The target is a MoaD family protein from Eubacteriales Family XIII. Incertae Sedis.

Target sequence: MKIKYFAYYRQDTGRKSEELDLAPLTVLELLRYLGQRYGKRFSDRILYRGGEDINHQVIVLLNGRNIDFLQGNETIVQREDEVLLFPRIAGG

Starting minibinder sequence: MREEVKIFAALFGAESEREAEYLLEQLGRYYEVYPEEIVEGLAEYFGVDEDFLRRLFEEVIRERRQ

In silico complex, binder last:
């Protein structure tokens, strides 16, 4: 699966994108993996309550579609999928 | 649905006008702040020209402000 990072997520991870050779997993499990991989600053930006939930500040697109229109946290990411991570830009 | 929104929906694979507009609001705000990053990333992802995406975002943002 391929992950693309945008805005300050690029600074957190040190890269614009990467390919991961992971078995299919949920979006929540994927973000937990990435949080462990890149450390607390990134983990706190993308996860909530110690990794029990995805942070509402992150926009997750799976093959161009927002997971809010799929199965949310439990949406399955396949080996061939592409995941885009954007910080939400809102006054809120 | 306006033509620019239809093009955007087709590009992202949105299955309804509501889904397309939801995504446009989020990414349009992103584009207004980080236009070069989002255009570069999405152009590479979709295999389209950066200028095409810029024009698409600009038209969509203009329509939304009406």
């Amino acid at each position: 699966m391929k992950i693309k990072y945008f805005a300050y997520y690029r600074q957190d991870t040190g890269r614009k994108s990467e390919e991961l050779d992971l078995a299919p997993l949920t979006v929540l499990e994927l973000l937990r993996y990435l949080g462990q991989r890149y450390g607390k600053r990134f983990s706190d930006r993308i996860l909530y309550r110690g990794g029990e939930d995805i942070n509402h500040q992150v926009i997750v697109l799976l093959n161009g579609r927002n997971i809010d229109f799929l199965q949310g946290n439990e949406t399955i990411v396949q080996r061939e999928d592409e995941v885009l991570l954007f910080p939400r830009i809102a006054g809120g | 649905m306006r033509e620019e929104v239809k093009i955007f929906a087709a590009l992202f694979g949105a299955e309804s006008e509501r889904e397309a507009e939801y995504l446009l609001e989020q990414l349009g705000r992103y584009y207004e702040v980080y236009p070069e990053e989002i255009v570069e990333g999405l152009a590479e992802y979709f295999g389209v020209d950066e200028d095409f995406l810029r024009r698409l975002f600009e038209e969509v943002i203009r329509e939304r402000r009406q």

All structures and effects on binding described here are computer predictions, not measurements.

## Candidate 1: E40R

Glu40, in the binder's third helix, forms a salt bridge with target Lys16, and E40R reverses its charge. The modelled interaction gets weaker, so the starting design remains the parent, the one on which further mutations are made. No reliable pose emerges, but arginine probably replaces attraction to the lysine with repulsion.

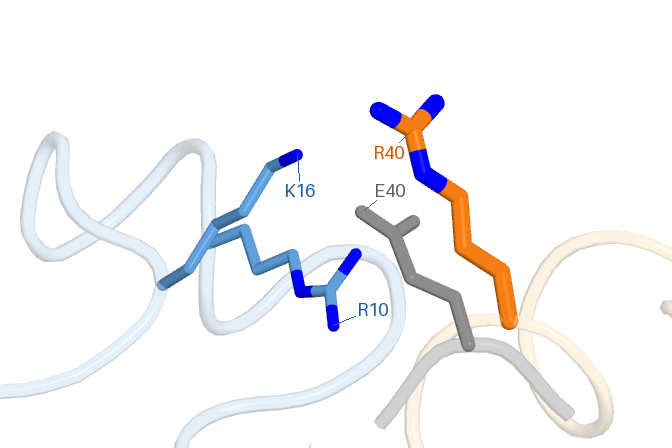
E40R with target Arg10 and Lys16, showing the old side chain in gray, the new in orange and target residues in blue. Here and below, any dashes link polar atoms that lie close in one sampled model; the text follows the consensus of the predictions, so the two can differ.

## Candidate 2: E19P, L27R, E37A

In binder helix 2, Glu19 pairs with target Arg65 and touches Phe69, while Leu27 rests on target Phe86. Glu37, in helix 3, contacts target Arg10 and hydrogen-bonds to the Ala7 backbone. Mutating all three makes the modelled interaction much weaker, and the binder cannot be placed with confidence. Proline in a helix, a charge against an aromatic ring and lost polar contacts could each contribute.

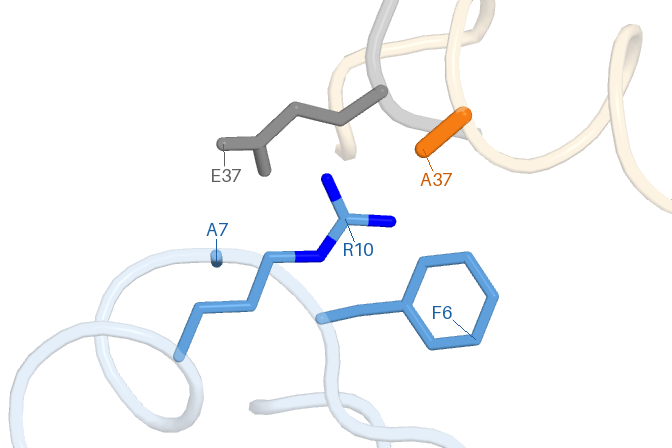
E37A laid onto the parent's pose, with target Phe6, Ala7 and Arg10.

## Candidate 3: Q26E

Binder Gln26, in helix 2, lies against target Ile59 and hydrogen-bonds to Asn66. With Q26E, the modelled interaction is essentially unchanged, and the parent stays. Glutamate keeps the Ile59 contact and trades the hydrogen bond for a salt bridge to target Arg88, apparently an even exchange.

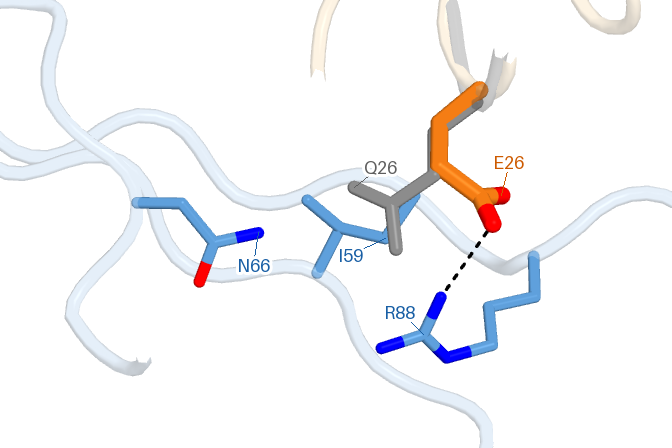
Q26E with target Ile59, Asn66 and Arg88.

## Candidate 4: Y22H, Y30F

Both tyrosines sit in binder helix 2. Tyr22 touches target Phe69 and hydrogen-bonds to Asp68. Tyr30 nestles among target Phe6, Ala7, Phe86, Pro87 and Ile89, hydrogen-bonding to the Ala7 backbone. The modelled interaction gets stronger, and this candidate becomes the parent. Both new rings keep the packing without those hydrogen bonds, suggesting that the hydroxyls were dispensable, though neither mutation can be credited separately.

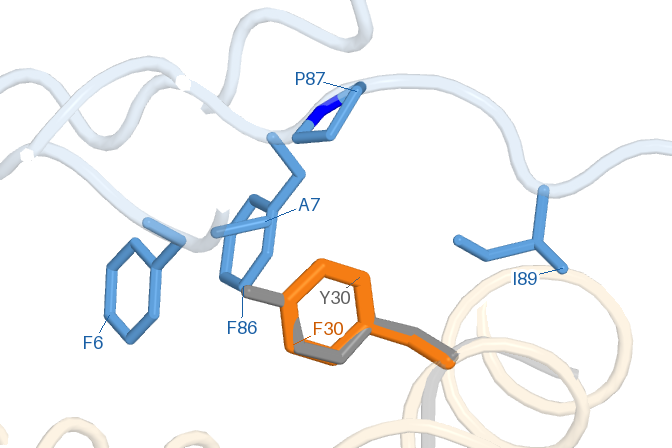
Y30F with target Phe6, Ala7, Phe86, Pro87 and Ile89.

## Candidate 5: L27G, Y45I

Binder Leu27 touches target Phe86, while Tyr45, in helix 3, lies across target Lys4, Asn63, Glu82 and Leu84 and hydrogen-bonds to the Gly64 backbone. The pair gives a much weaker modelled interaction and is dropped. There is no dependable pose, but glycine may cost both hydrophobic contact and helix stability, and isoleucine may fit poorly.

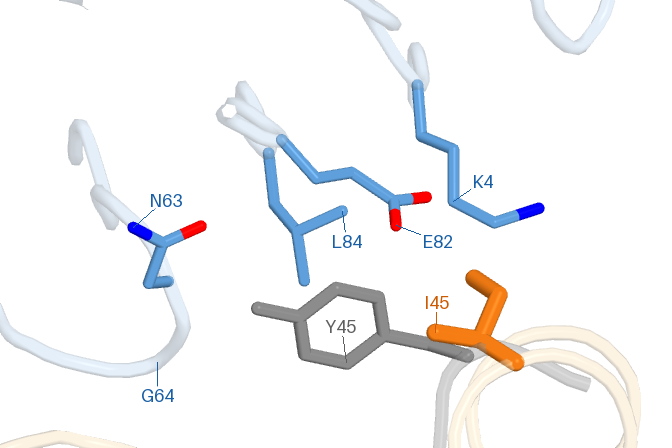
Y45I laid onto the parent's pose, with target Lys4, Asn63, Gly64, Glu82 and Leu84.

## Candidate 6: Y45L

The same binder tyrosine, with its broad contacts and its bond to target Gly64, now becomes leucine. This strengthens the modelled interaction and is carried forward. Leu45 touches only target Glu82, but binder Gly41 gains a backbone hydrogen bond to target Lys4, and binder Glu44 a salt bridge to target Lys2. Binder Ile38 shifts from target Phe86 to Phe6. The smaller side chain seems to let helix 3 settle differently.

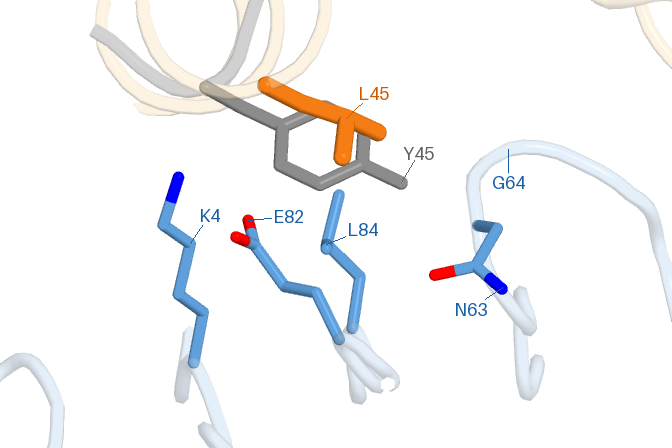
Y45L with target Lys4, Asn63, Gly64, Glu82 and Leu84.

## Candidate 7: Q26D

Q26D puts a short acid where binder Gln26 meets target Ile59 and Asn66. The modelled interaction holds about level, so the parent is retained. Aspartate still touches Ile59, and its salt bridge to target Arg88 probably just offsets the lost hydrogen bond.

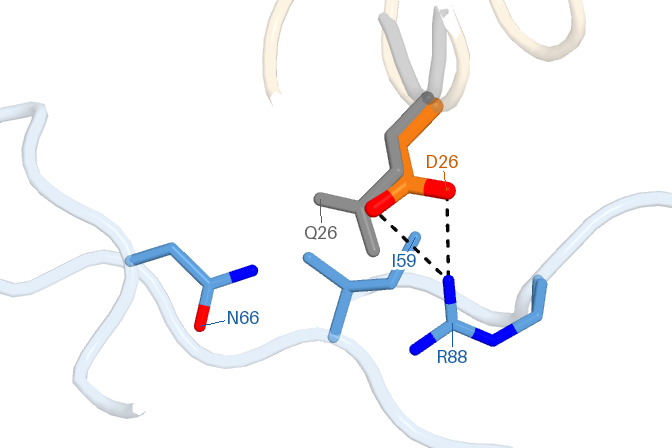
Q26D with target Ile59, Asn66 and Arg88.

## Candidate 8: L11V

Leu11, in binder helix 1, has no lasting contact with the target. L11V weakens the modelled interaction and is discarded. Valine makes no steady contact either, and binder Phe46 gains one with target Gly64, so the contacts do not explain the loss. Valine's lower helix propensity might.

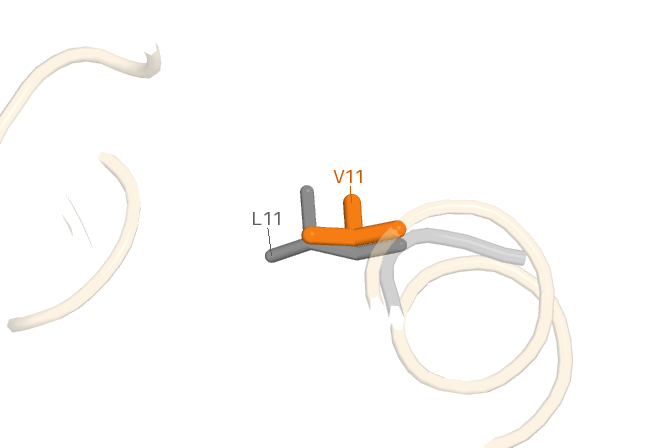
L11V, with no target residue near enough to draw.

## Candidate 9: L24A, Q26D, E32A

Of these three positions in binder helix 2, only Gln26 steadily touches the target, at Ile59 and Asn66. The modelled interaction comes out weaker, and the parent stands. Asp26 again pairs with target Arg88. Since Q26D alone is neutral, the alanines are the likelier cause, perhaps through the binder's own fold.

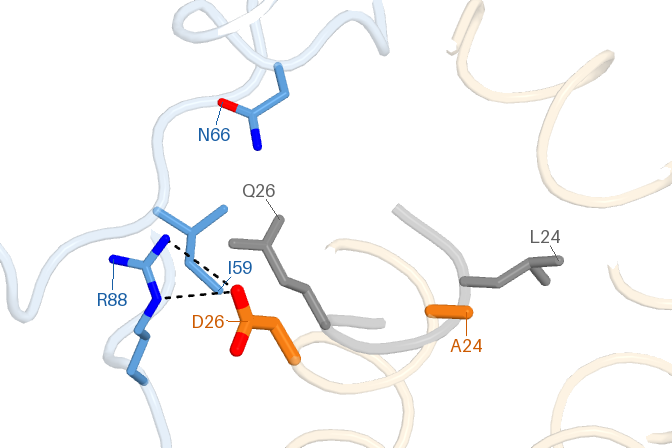
Q26D and L24A with target Ile59, Asn66 and Arg88.

## Candidate 10: Q26V

Binder Gln26, which touches target Ile59 and hydrogen-bonds to Asn66, becomes nonpolar. The modelled interaction grows stronger, making this the new parent. Valine stays on Ile59, binder His22 takes over the bond to target Asn66, and binder Arg29 reaches target Gly91. A hydrophobic partner probably suits Ile59 better than an amide or acid does.

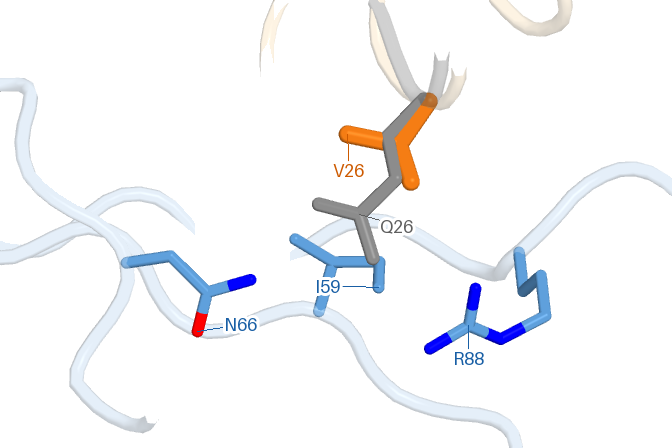
Q26V with target Ile59, Asn66 and Arg88.

## Candidate 11: E37N

In this parent, binder Glu37 lies against target Phe6, forms a salt bridge with Arg10 and hydrogen-bonds to the Ala7 backbone. E37N leaves the modelled interaction much weaker and is not kept. Asparagine preserves the Phe6 and Ala7 contacts but loses Arg10, which suggests that glutamate's charge and reach matter.

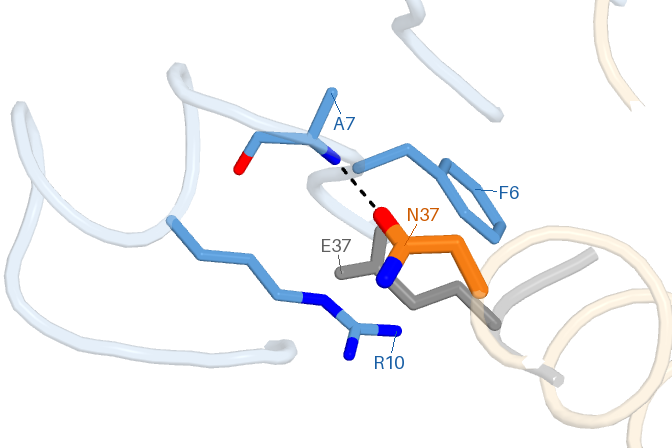
E37N with target Phe6, Ala7 and Arg10.

## Candidate 12: E15P

Glu15, in the loop after binder helix 1, forms a salt bridge with target Arg65. With proline there, the modelled interaction weakens, and the parent stays. Proline still touches Arg65, so the cost may lie in the missing charge or a stiffer loop.

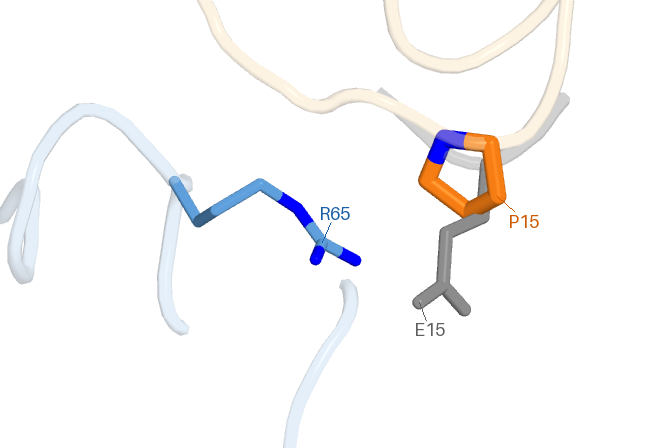
E15P with target Arg65.

## Candidate 13: F12I, E15S, V26L

Binder Phe12 (helix 1), Glu15 and Val26 contact target Gly64, Arg65 and Ile59, respectively. Together the mutations give a stronger modelled interaction, and all three enter the parent. Ile12 and Ser15 only graze the target, Leu26 keeps the Ile59 contact, and binder Phe46 meets target Gly64. Binder His22 loses its bond to target Asn66. Leucine may cover Ile59 better, but no mutation is isolated. The salt bridge from position 15 appears dispensable here.

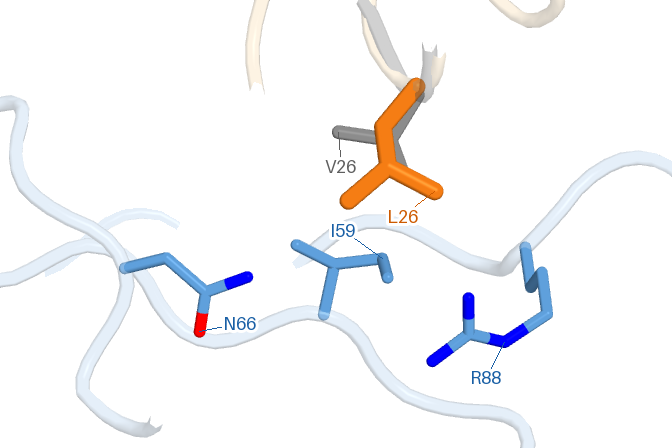
V26L with target Ile59, Asn66 and Arg88.

## Candidate 14: G13H, E37Y

Binder Gly13, in the first loop, brushes target Arg65, while binder Glu37 engages target Phe6, Ala7 and Arg10. The modelled interaction gets much weaker, and both mutations are dropped. No trustworthy pose results. Losing the Arg10 salt bridge would echo E37N, though replacing a loop glycine could also hurt.

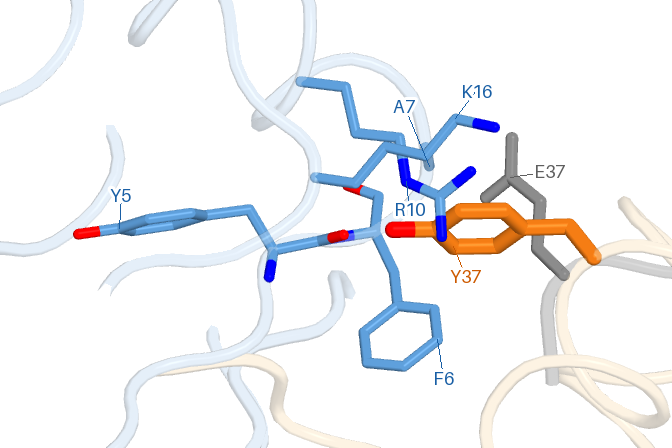
E37Y laid onto the parent's pose, with target Tyr5, Phe6, Ala7, Arg10 and Lys16.

## Candidate 15: F30L, E44K, L45V

Binder Phe30 fills the hydrophobic patch around target Phe6 and Phe86. In helix 3, Glu44 pairs with target Lys2 and Lys4, and Leu45 touches target Asn63 and Glu82. A far weaker modelled interaction leaves the parent in place. Leu30 retains only target Phe86 and Ile89, Lys44 finds no stable partner, and Val45 moves to target Leu84. Reduced packing and the charge reversal plausibly share the blame.

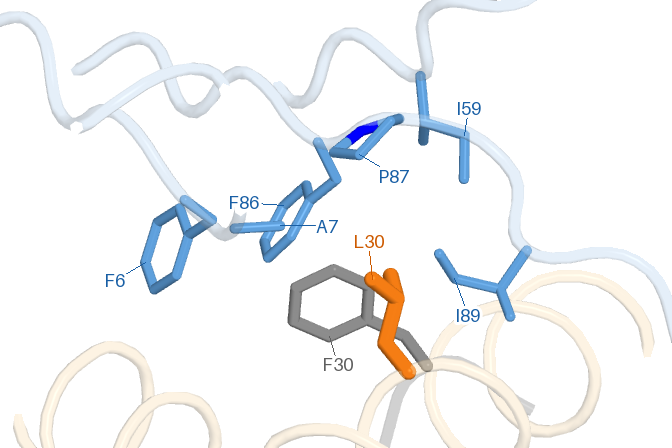
F30L with target Phe6, Ala7, Ile59, Phe86, Pro87 and Ile89.

## Candidate 16: I12M, E44M

Binder Ile12 skims target Gly64 and Arg65, and binder Glu44 bridges target Lys2 and Lys4, close to the like-charged Glu82. The two methionines weaken the modelled interaction sharply and are set aside. Met12 rests on target Arg65, but Met44 hardly reaches Lys4, and binder Gly41 loses its bond to that lysine. The missing salt bridges are the likeliest cause.

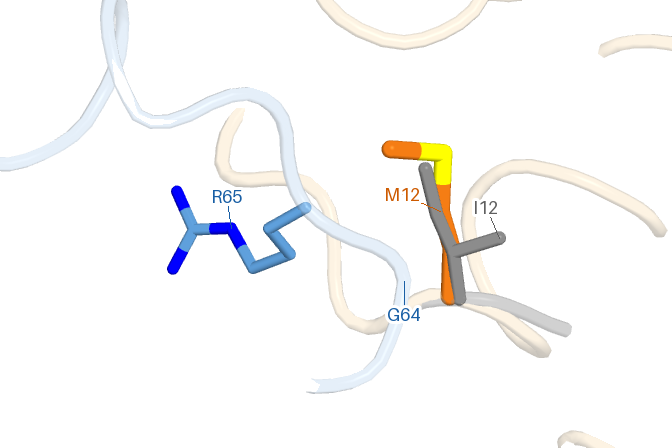
I12M with target Gly64 and Arg65.

## Candidate 17: Y34M

Tyr34, in the loop between binder helices 2 and 3, leans on target Ala7. With Y34M the modelled interaction becomes much weaker, so tyrosine stays. Methionine also touches Ala7, leaving the loss unexplained by contacts. The rigid ring may help shape the loop.

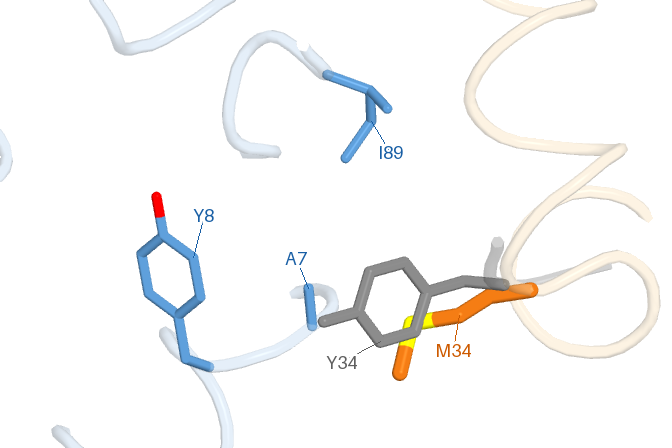
Y34M with target Ala7, Tyr8 and Ile89.

## Candidate 18: S15E, I38L, L45Y

Two reversions accompany I38L in helix 3. Binder Ser15 grazes target Arg65, Ile38 sits on target Phe6, and Leu45 meets target Asn63 and Glu82. The modelled interaction is much weaker, and none is kept. Glu15 regains its salt bridge and Tyr45 hydrogen-bonds to the target's Asn63 backbone, while Leu38 moves to target Phe86. This may partly undo the helix 3 arrangement that came with Y45L.

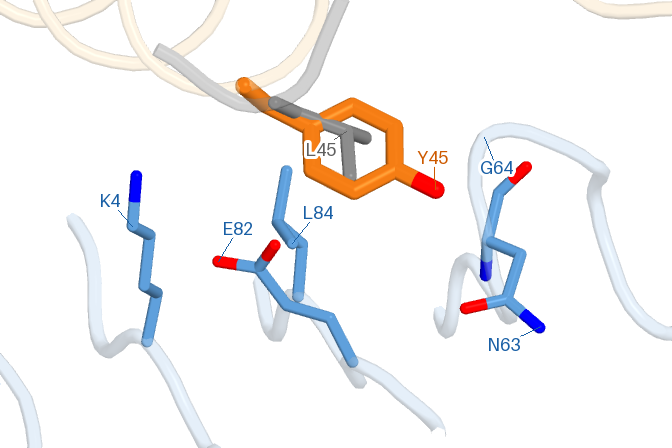
L45Y with target Lys4, Asn63, Gly64, Glu82 and Leu84.

## Candidate 19: S15G

S15G removes the side chain of binder Ser15, which only brushes target Arg65. The modelled interaction stays about the same, and the parent is retained. Glycine makes equally slight contact, suggesting that serine's side chain adds little.

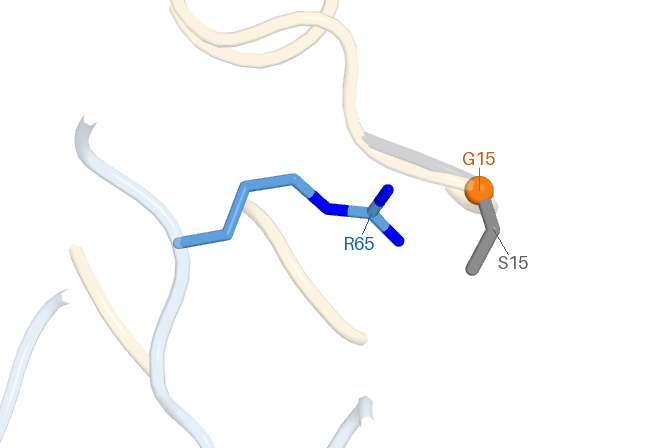
S15G with target Arg65.

## Final design

Candidate 13 is the best overall, with a much stronger modelled interaction than the starting design. It carries F12I, E15S, Y22H, Q26L, Y30F and Y45L.

Final sequence: MREEVKIFAALIGASSEREAEHLLELLGRFYEVYPEEIVEGLAELFGVDEDFLRRLFEEVIRERRQ

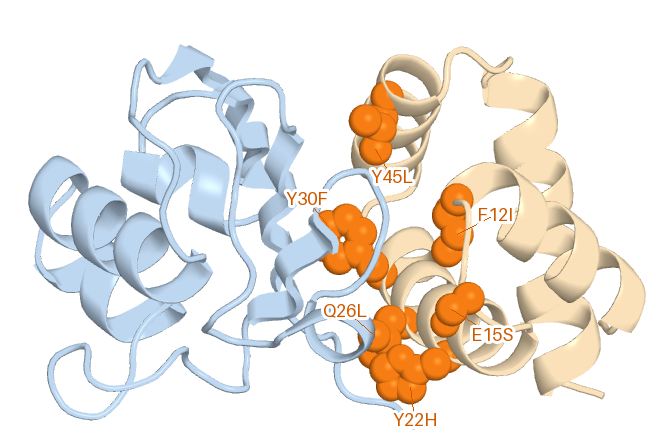
The final complex, with the target pale blue, the binder pale orange and side chains that differ from the start as orange spheres.

## What the target wants

The predictions favor a hydrophobic face on binder helix 2: phenylalanine at 30 in the patch around target Phe6 and Phe86, and valine or leucine at 26 against target Ile59. Binder Leu23 and Leu27 extend this face onto target Leu61 and Phe86.

On helix 3, they favor glutamate at 37 for target Arg10, at 44 for target Lys2 and Lys4, and, over arginine, at 40. Leucine is preferred to tyrosine at 45 despite touching less, and tyrosine to methionine at loop position 34. Position 15 tolerates serine or glycine.

The predictions argue against neutralizing or reversing those acids and against proline at 15. Less directly, they also disfavor shrinking or charging the hydrophobic face. Even trimming helix residues that make no steady target contact, as in L11V, can weaken the modelled interaction.